Scientist: The target is a DUF2158 domain-containing protein from Enterobacterales.

Target sequence: MQHKENNMEFKTGDIVQPKSGGQKMTVKSVDGDSVECTWGTVGEEKTRAFSAQELSPYHEDGDFGVC

Starting antibody Fv, with heavy (HC) and light (LC) chains each numbered sequentially: VH: QVQLQQSGAELVRAGSSVKMSCKASGYTFTDNPMNWVKQRPGQGLEWIGYINPEYDFSSYNEKFKGKTTLTVDRSSSTAYMQLRSLTSEDAAVYFCAREGLGDKEGMYFYLDSWGQGTTLTVSS VL: DIQMTQTTSSLSASLGDRVTISCRASQDVGNDVNWYQQKPDGTVKLLIYYTSKLQSGVPSRFSGSGSGTDYSLTISNLEHEDIATYFCQQAFSLPWTFGGGTKLEIK

Predicted complex (target, then binder):
């Protein structure tokens, strides 16, 4: 699998968010373009696979609602 | 307003393939993932997988990975599901269903609009 | 995979009744339970998401509750159009899974 030049590459443990919203998630695993993410409380964590293209690193501005 | 119009009933020979369609209207097609669900007679519903039309990204229930391929045509706002190597186990009604994106309280996943279903019959 | 169990496959009730349909998950699903209605003609619609949130356009006589492994859908003031099969579904972890359905008949 090849990444486009300048595309984000994620690793297990990275803190990410969907580009469409600010949900803070942790990368659980990566298989090519498929990035499995988890969020929620310990023992009740949700999981879902996302395209790496759907994700960005989690950033502080999302916490304060700055546009 | 949101409408998902599925292709008509299919009668297909065992061992062959079939491709069915789901045409979306009433919303921006690339905003929502499209899910596919199988319903066999007298049995419950099984989630097959979804495709995110913006990124052409699919995620499958492991049970269906070798059986199904999900694709989209953004220009016609149409999602497709292909089933290969058909057997009697594949005879079912198949639904496309649009995935909701949650609300302001959180990220929730649910199927908020459903197509009318496509009935697949498999002949030996 | 998380198993969703609806032990009542069929139930019969009278117009105006209050009915409760139960759904049990094989593990805690963090309130990520949705409910769907399938009419006799096969059409399906969402009623409730995330245990208790009412989908837009769904009558308020439908309500949902539960936590942990135990969830329920309640229909108050039963109407003839409520003849349908009701499915619960967990959206907690992939693959999403559905209950086997509960068919509601009006006697």
């Amino acid at each position: 699998m090849q990444h486009k030049e300048n595309n984000m590459e994620f690793k297990t443990g990275d803190i990410v968010q969907p580009k469409s919203g600010g949900q803070k998630m942790t990368v659980k695993s990566v298989d090519g373009d498929s990035v499995e993410c988890t969020w929620g409380t310990v023992g009740e964590e949700k999981t879902r696979a996302f395209s790496a293209q759907e994700l960005s690193p989690y950033h502080e501005d999302g916490d304060f609602g700055v546009c | 307003q949101v409408q998902l119009q599925q292709s008509g009933a299919e009668l297909v020979r065992a061992g062959s393939s079939v491709k069915m369609s789901c045409k979306a209207s009433g919303y921006t097609f690339t905003d929502n993932p499209m899910n596919w669900v199988k319903q066999r007679p007298g049995q419950g519903l099984e989630w097959i997988g979804y495709i995110n039309p913006e990124y052409d990204f699919s995620s499958y229930n492991e049970k269906f990975k070798g059986k199904t391929t999900l694709t989209v045509d953004r220009s016609s706002s149409t999602a497709y599901m292909q089933l290969r190597s058909l057997t009697s186990e594949d005879a079912a009604v198949y639904f496309c269903a649009r995935e909701g994106l949650g609300d302001k309280e959180g990220m929730y996943f649910y199927l908020d609009s459903w197509g009318q279903g496509t009935t697949l019959t498999v002949s030996s | 995979d998380i198993q969703m169990t609806q032990t009542t496959s069929s139930l019969s009730a009278s117009l105006g009744d209050r009915v409760t349909i139960s759904c049990r998950a094989s593990q805690d699903v963090g309130n990520d339970v949705n409910w769907y209605q399938q009419k006799p003609d096969g059409t399906v619609k969402l009623l409730i998401y995330y245990t208790s949130k009412l989908q837009s356009g769904v009558p308020s006589r439908f309500s949902g509750s539960g936590s942990g492994t135990d969830y329920s859908l309640t229909i108050s003031n039963l109407e003839h159009e409520d003849i349908a099969t009701y499915f619960c579904q967990q959206a907690f972890s992939l693959p999403w899974t559905f209950g086997g359905g509960t068919k509601l008949e009006i006697k």

Colleague: Every structure and outcome here is a computed prediction, with no lab measurement behind it.

Scientist: Is HC Y55E+M107F predicted to be favourable or unfavourable for binding?

Colleague: Unfavourable, by prediction. In the starting design, HC Y55 in CDR-H2 rests against target Q53 and E54, and HC M107 in CDR-H3 against target Q23 and W39. The variant has no reliable pose. Glutamate may repel target E54, and phenylalanine may fit less easily than flexible methionine, but their effects can't be separated.

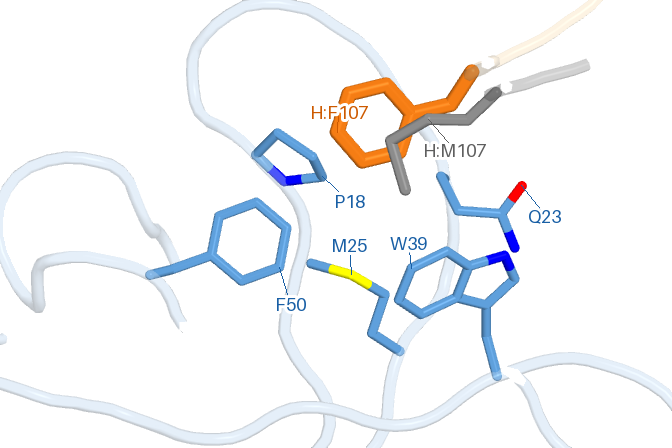
HC M107F near target Q23, M25 and W39, with the old side chain gray, the new one orange and target residues blue. Dashes in these pictures mark polar contacts in a single prediction; the text goes by what most predictions agree on, which may be fewer bonds.

Scientist: Would HC Y55N alone be expected to raise or lower binding?

Colleague: It is predicted to lower it. The ring that lay against target Q53 and E54 becomes a small amide, and the model can't place the variant confidently. I infer that this helical patch prefers a broad side chain to lean on.

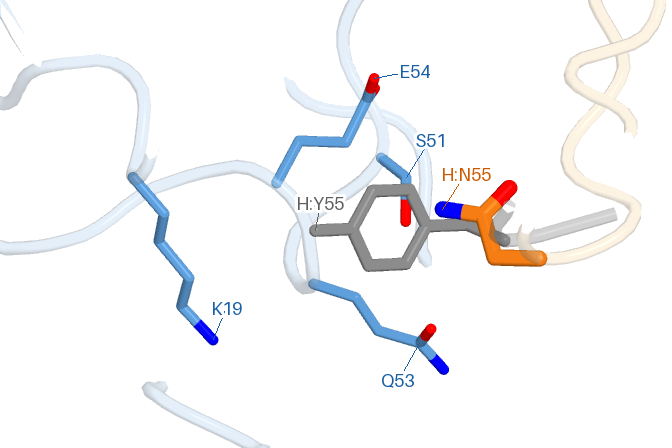
HC Y55N beside target Q53 and E54.

Scientist: How would you characterise HC Y55F+S59I+G106D with LC L94D?

Colleague: Improved binding is predicted, so this becomes the best design so far. HC F55 keeps the packing on target Q53 and E54 without a hydroxyl. HC S59 only grazed target A49, whereas isoleucine covers target S34, A49 and F50, which HC F57 gives up. HC D106 just brushes target Q23.

In CDR-L3, LC L94 made only glancing contacts, while aspartate lies against target R48 and hydrogen-bonds to the target A49 backbone. HC Y50 and N52 also engage target E54 more closely. No single substitution can take the credit.

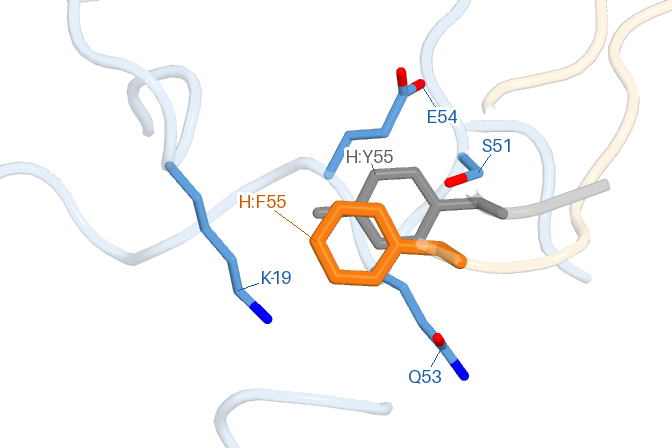
HC Y55F beside target Q53 and E54.

Scientist: On that background, is HC P33D+K104Q with LC S93L+D94S favourable?

Colleague: It is predicted to be strongly unfavourable, with no dependable pose. HC P33 and LC S93 only skimmed target R48 and T47, respectively. HC K104 hydrogen-bonded to the target S20 backbone, and LC D94 met target R48 and A49. Removing an acid beside arginine could be costly, as could loosening CDR-H1 by replacing its proline.

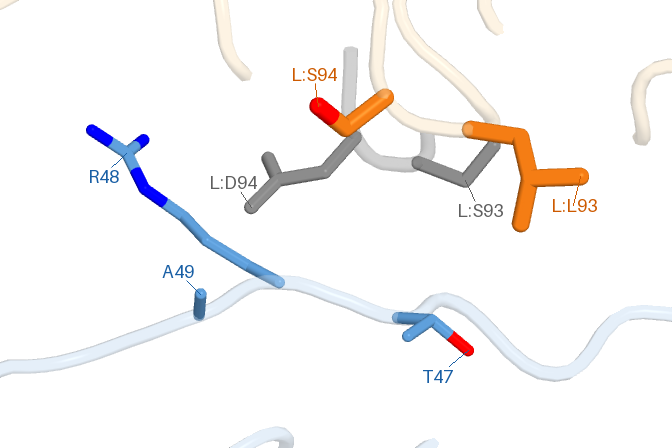
LC D94S+S93L near target T47, R48 and A49.

Scientist: Is HC F55L with LC D28E+D32F+F92M predicted to raise or lower binding?

Colleague: It is expected to lower it. HC 55 loses its ring, and LC D32 in CDR-L1 loses the charge behind its salt bridge to target K46. LC D28 sat by target E44, and LC F92 along target E44 to K46. The new contacts are uncertain, though the missing ring and charge are reasonable suspects.

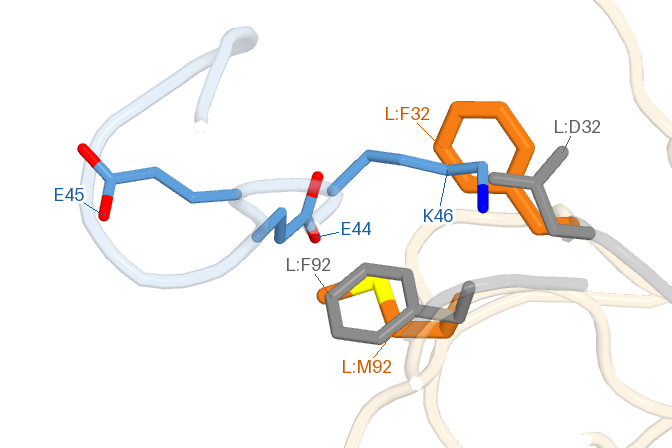
LC F92M+D32F near target E44, E45 and K46.

Scientist: What is the outcome for LC F92K?

Colleague: Essentially unchanged binding is predicted, so it isn't kept. Lysine gives up packing on target E45 and K46, but still lies on E44, hydrogen-bonds to the E45 backbone and retains the main-chain bond with T47. HC K104 loses its bond to target S20. Apparently LC 92 needs no ring, yet a positive charge near these glutamates brings no net gain.

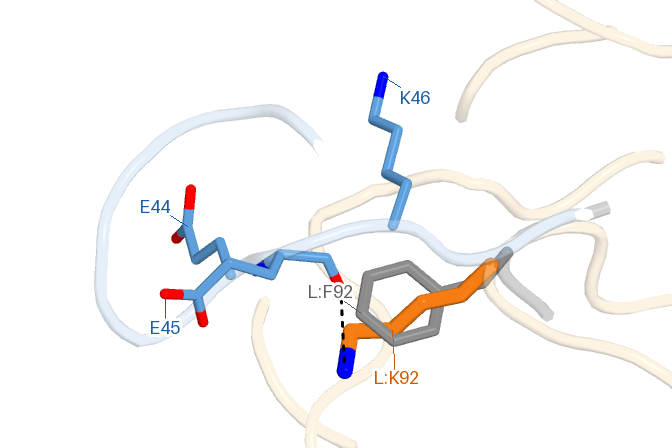
LC F92K beside target E44, E45 and K46.

Scientist: Is HC I59L with LC S93A favourable or unfavourable?

Colleague: Neither; it looks neutral in the prediction and isn't adopted. Leucine keeps only target A49 of isoleucine's partners, but HC F57 takes over target S34 and F50, perhaps compensating. HC Y50 loses touch with target E54, and HC N52 stops packing there. LC A93 grazes target T47 just as serine did.

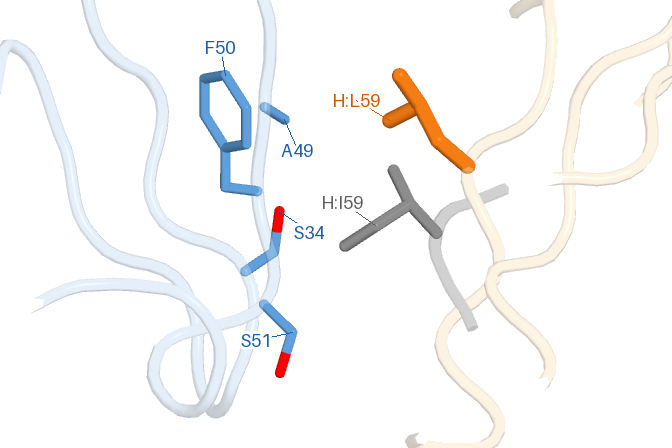
HC I59L near target S34, A49 and F50.

Scientist: Would HC Y50N with LC D32N+F92H+S93T be expected to raise or lower binding?

Colleague: Neither; it is predicted to leave binding about the same, though the pose shifts. HC Y50 contacted target R48, A49 and E54, while asparagine has no stable partner. LC N32 trades the salt bridge for a hydrogen bond to the target T47 backbone. LC H92 moves onto target T47 and R48, bonding main chain to main chain with A49, which LC T93 brushes.

HC F55 leaves target Q53 and picks up K19, while HC F57 and I59 reach target E54. The new arrangement may offset the losses, but the best design so far stands.

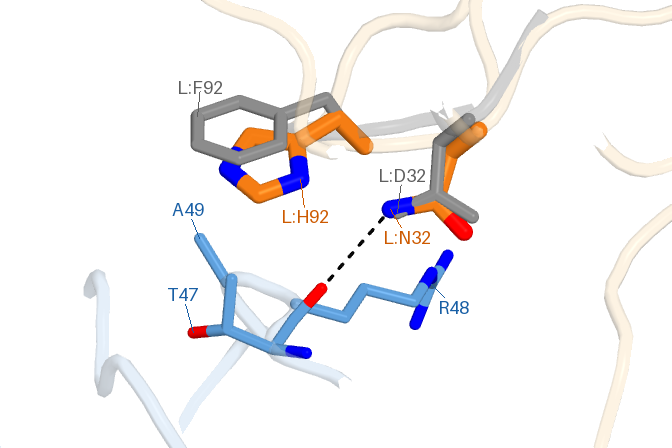
LC F92H+D32N near target T47, R48 and A49, with the old binder laid onto the new pose.

Scientist: And how does HC F109Y with LC G30D fare?

Colleague: Binding is predicted to stay much the same, so neither is kept. Tyrosine packs on target W39 and R48 as phenylalanine did, and both rings suit tryptophan and arginine. LC G30 was just in reach of target K46, whereas aspartate sits near the like charge of target E44. LC D94 loses its backbone bond to target A49, at no evident net cost.

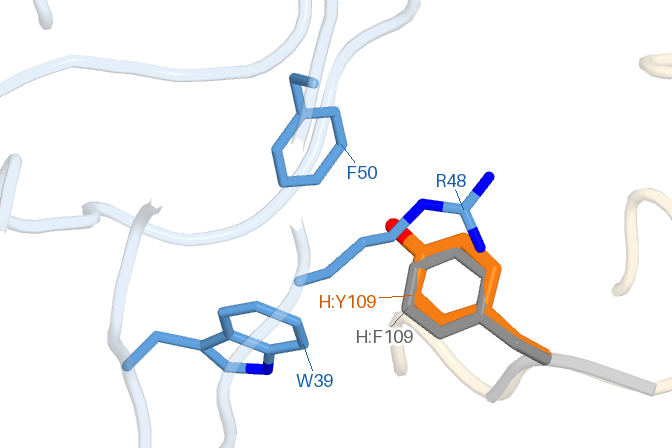
HC F109Y beside target W39 and R48.

Scientist: Is HC F55N+I59S with LC F92Y+W96Y favourable?

Colleague: Markedly unfavourable, the model predicts, and it finds no convincing pose. Small polar residues replace HC F55 on the target helix and HC I59 on the target strands. Tyrosines replace LC F92 by target E44 to K46 and LC W96 against target R48. Asparagine at HC 55 was already unfavourable alone, and shrinking other packing residues may compound that.

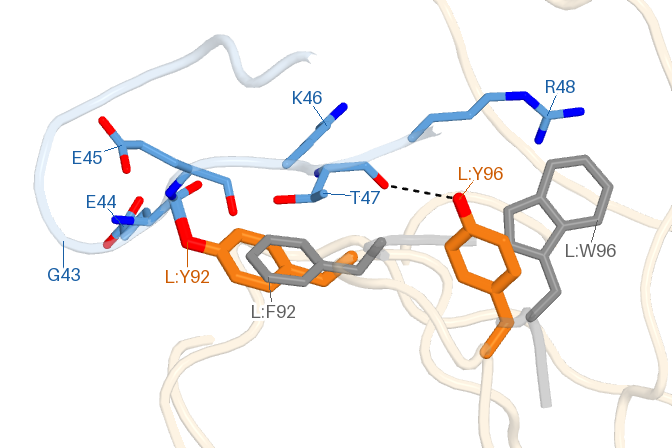
LC F92Y+W96Y near target E44, K46 and R48.

Scientist: Is HC Y50M+I59Y+E99N with LC D94E predicted to raise or lower binding?

Colleague: It is expected to lower it greatly. HC Y50, HC E99 and LC D94 all met target R48, with E99 forming a salt bridge, and HC I59 packed on neighbouring target A49 and F50. The new pose is unresolved. Disturbing so much around that arginine is a plausible cause, though no one substitution is isolated.

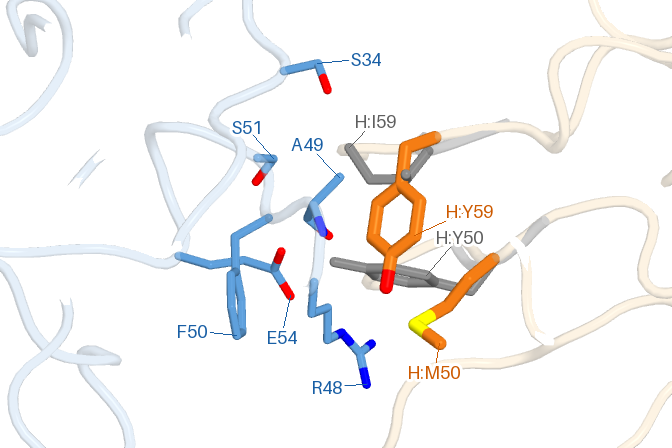
HC I59Y+Y50M near target R48, A49 and F50, with the variant laid onto the earlier design's pose.

Scientist: How would you characterise HC M107L with LC D94Q?

Colleague: Severely impaired binding is predicted, without a trustworthy pose. HC M107 nestled among target P18, G22, Q23, M25 and W39, where branched leucine may fit poorly. Glutamine removes the charge of LC D94 beside target R48. Either could matter, even though both swaps look mild.

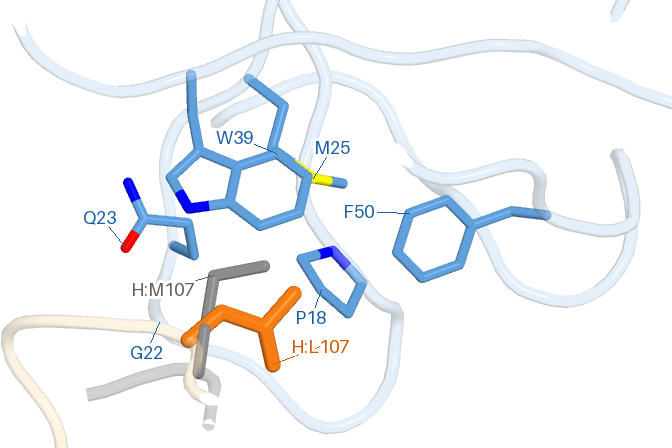
HC M107L among target P18, Q23, M25 and W39.

Scientist: Is HC M107Y by itself favourable or unfavourable?

Colleague: It is expected to be unfavourable. The new contacts can't be read with confidence, but this time the loss belongs to HC 107 alone. The site between target P18, Q23 and W39 seems to suit a slender, flexible chain better than a rigid ring.

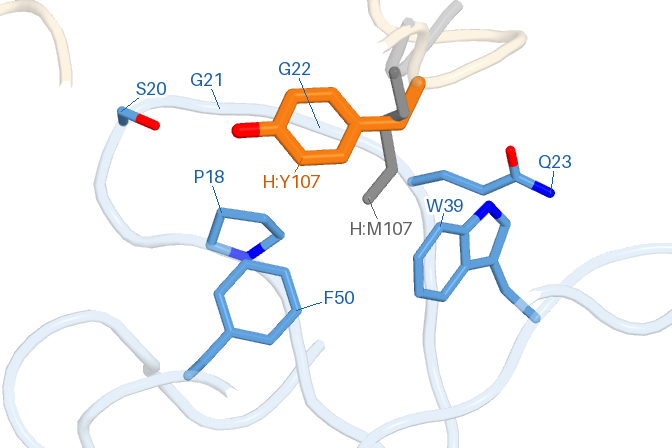
HC M107Y near target P18, Q23 and W39.

Scientist: Would LC D28E alone be expected to raise or lower binding?

Colleague: Neither; the prediction hardly moves, and aspartate stays. Glutamate no longer packs on target E44 but still puts a negative charge near it, so any repulsion presumably remains.

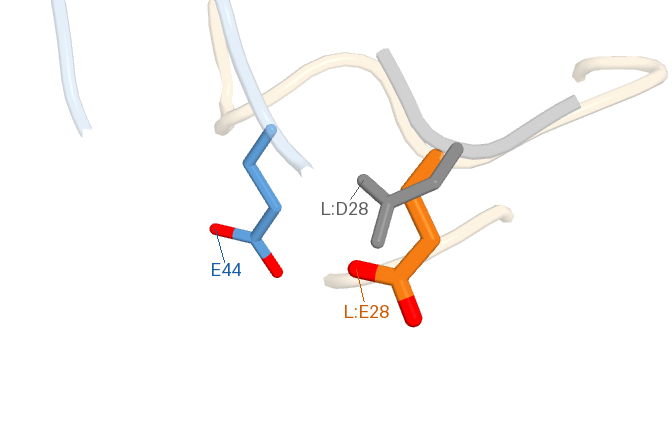
LC D28E beside target E44.

Scientist: What is the outcome for HC Y50F?

Colleague: Improved binding is predicted, making it the best design so far. The ring stays on target R48, while the hydrogen bonds to target E54 and the A49 backbone disappear. HC N52 also releases target E54, and HC F57 leaves target D33 and regains S34, A49 and F50. Perhaps the hydroxyl's bonds didn't repay the cost of shedding its water, but the contacts alone don't settle it.

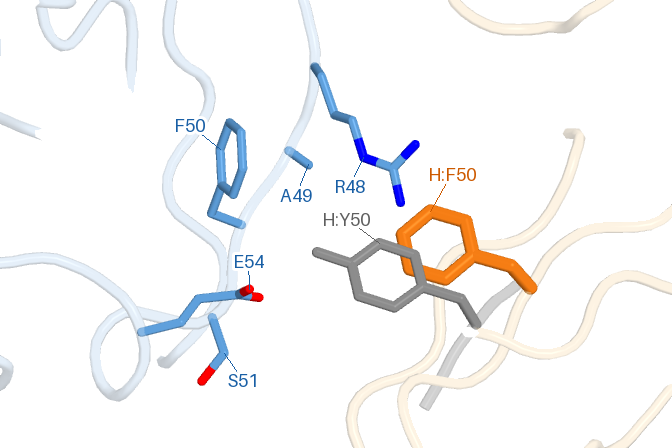
HC Y50F near target R48, A49 and E54.

Scientist: With that in place, is HC K104P with LC F92M favourable?

Colleague: Favourable, by prediction, and both are kept. HC K104 now only skimmed the target loop from S20 to G22, whereas proline packs on G21 and may stiffen CDR-H3. LC M92 preserves the packing on target E44, E45 and K46 and restores the main-chain hydrogen bond with T47. LC F92M also appeared in an unfavourable combination, so its own share is unclear.

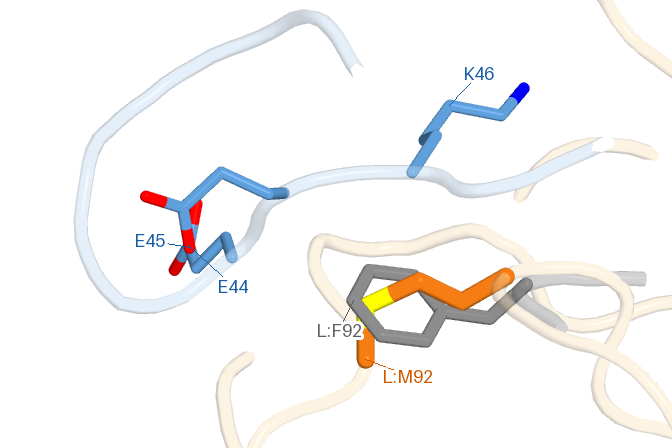
LC F92M beside target E44, E45 and K46.

Scientist: Which design is best overall?

Colleague: That one, carrying HC Y50F+Y55F+S59I+K104P+G106D and LC F92M+L94D. It has a confidently modelled interface and is predicted to bind far better than the starting design.

Final sequence: VH: QVQLQQSGAELVRAGSSVKMSCKASGYTFTDNPMNWVKQRPGQGLEWIGFINPEFDFSIYNEKFKGKTTLTVDRSSSTAYMQLRSLTSEDAAVYFCAREGLGDPEDMYFYLDSWGQGTTLTVSS VL: DIQMTQTTSSLSASLGDRVTISCRASQDVGNDVNWYQQKPDGTVKLLIYYTSKLQSGVPSRFSGSGSGTDYSLTISNLEHEDIATYFCQQAMSDPWTFGGGTKLEIK

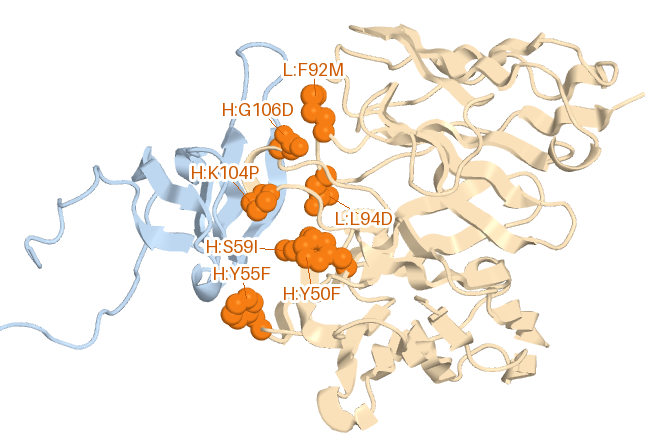
The whole final complex, with the target pale blue, the binder pale orange and side chains that differ from the start as orange spheres.

Scientist: So what does this target want from a binder?

Colleague: The predictions favour surrounding target R48 with rings at HC 50 and 109 and an acid at HC 99, with phenylalanine preferred to tyrosine at HC 50. They favour a ring at HC 55 against target Q53 and E54, and hydrophobic residues at HC 57 and 59 over the strands around target A49. Methionine suits HC 107 by target W39, and proline fits HC 104 by target G21.

LC D32 pairs with target K46, though a shifted pose manages without it. LC 92 tolerates several side chains, with methionine in the best design. Aspartate at LC 94 looks worth keeping, although it has no clear final contact and was only changed alongside other positions.

The predictions argue against small polar or acidic residues at HC 55, rings at HC 107, and changing several partners of target R48 at once. Extra hydrogen bonds aren't automatically a gain, and acids added or lengthened near target E44 show no predicted benefit.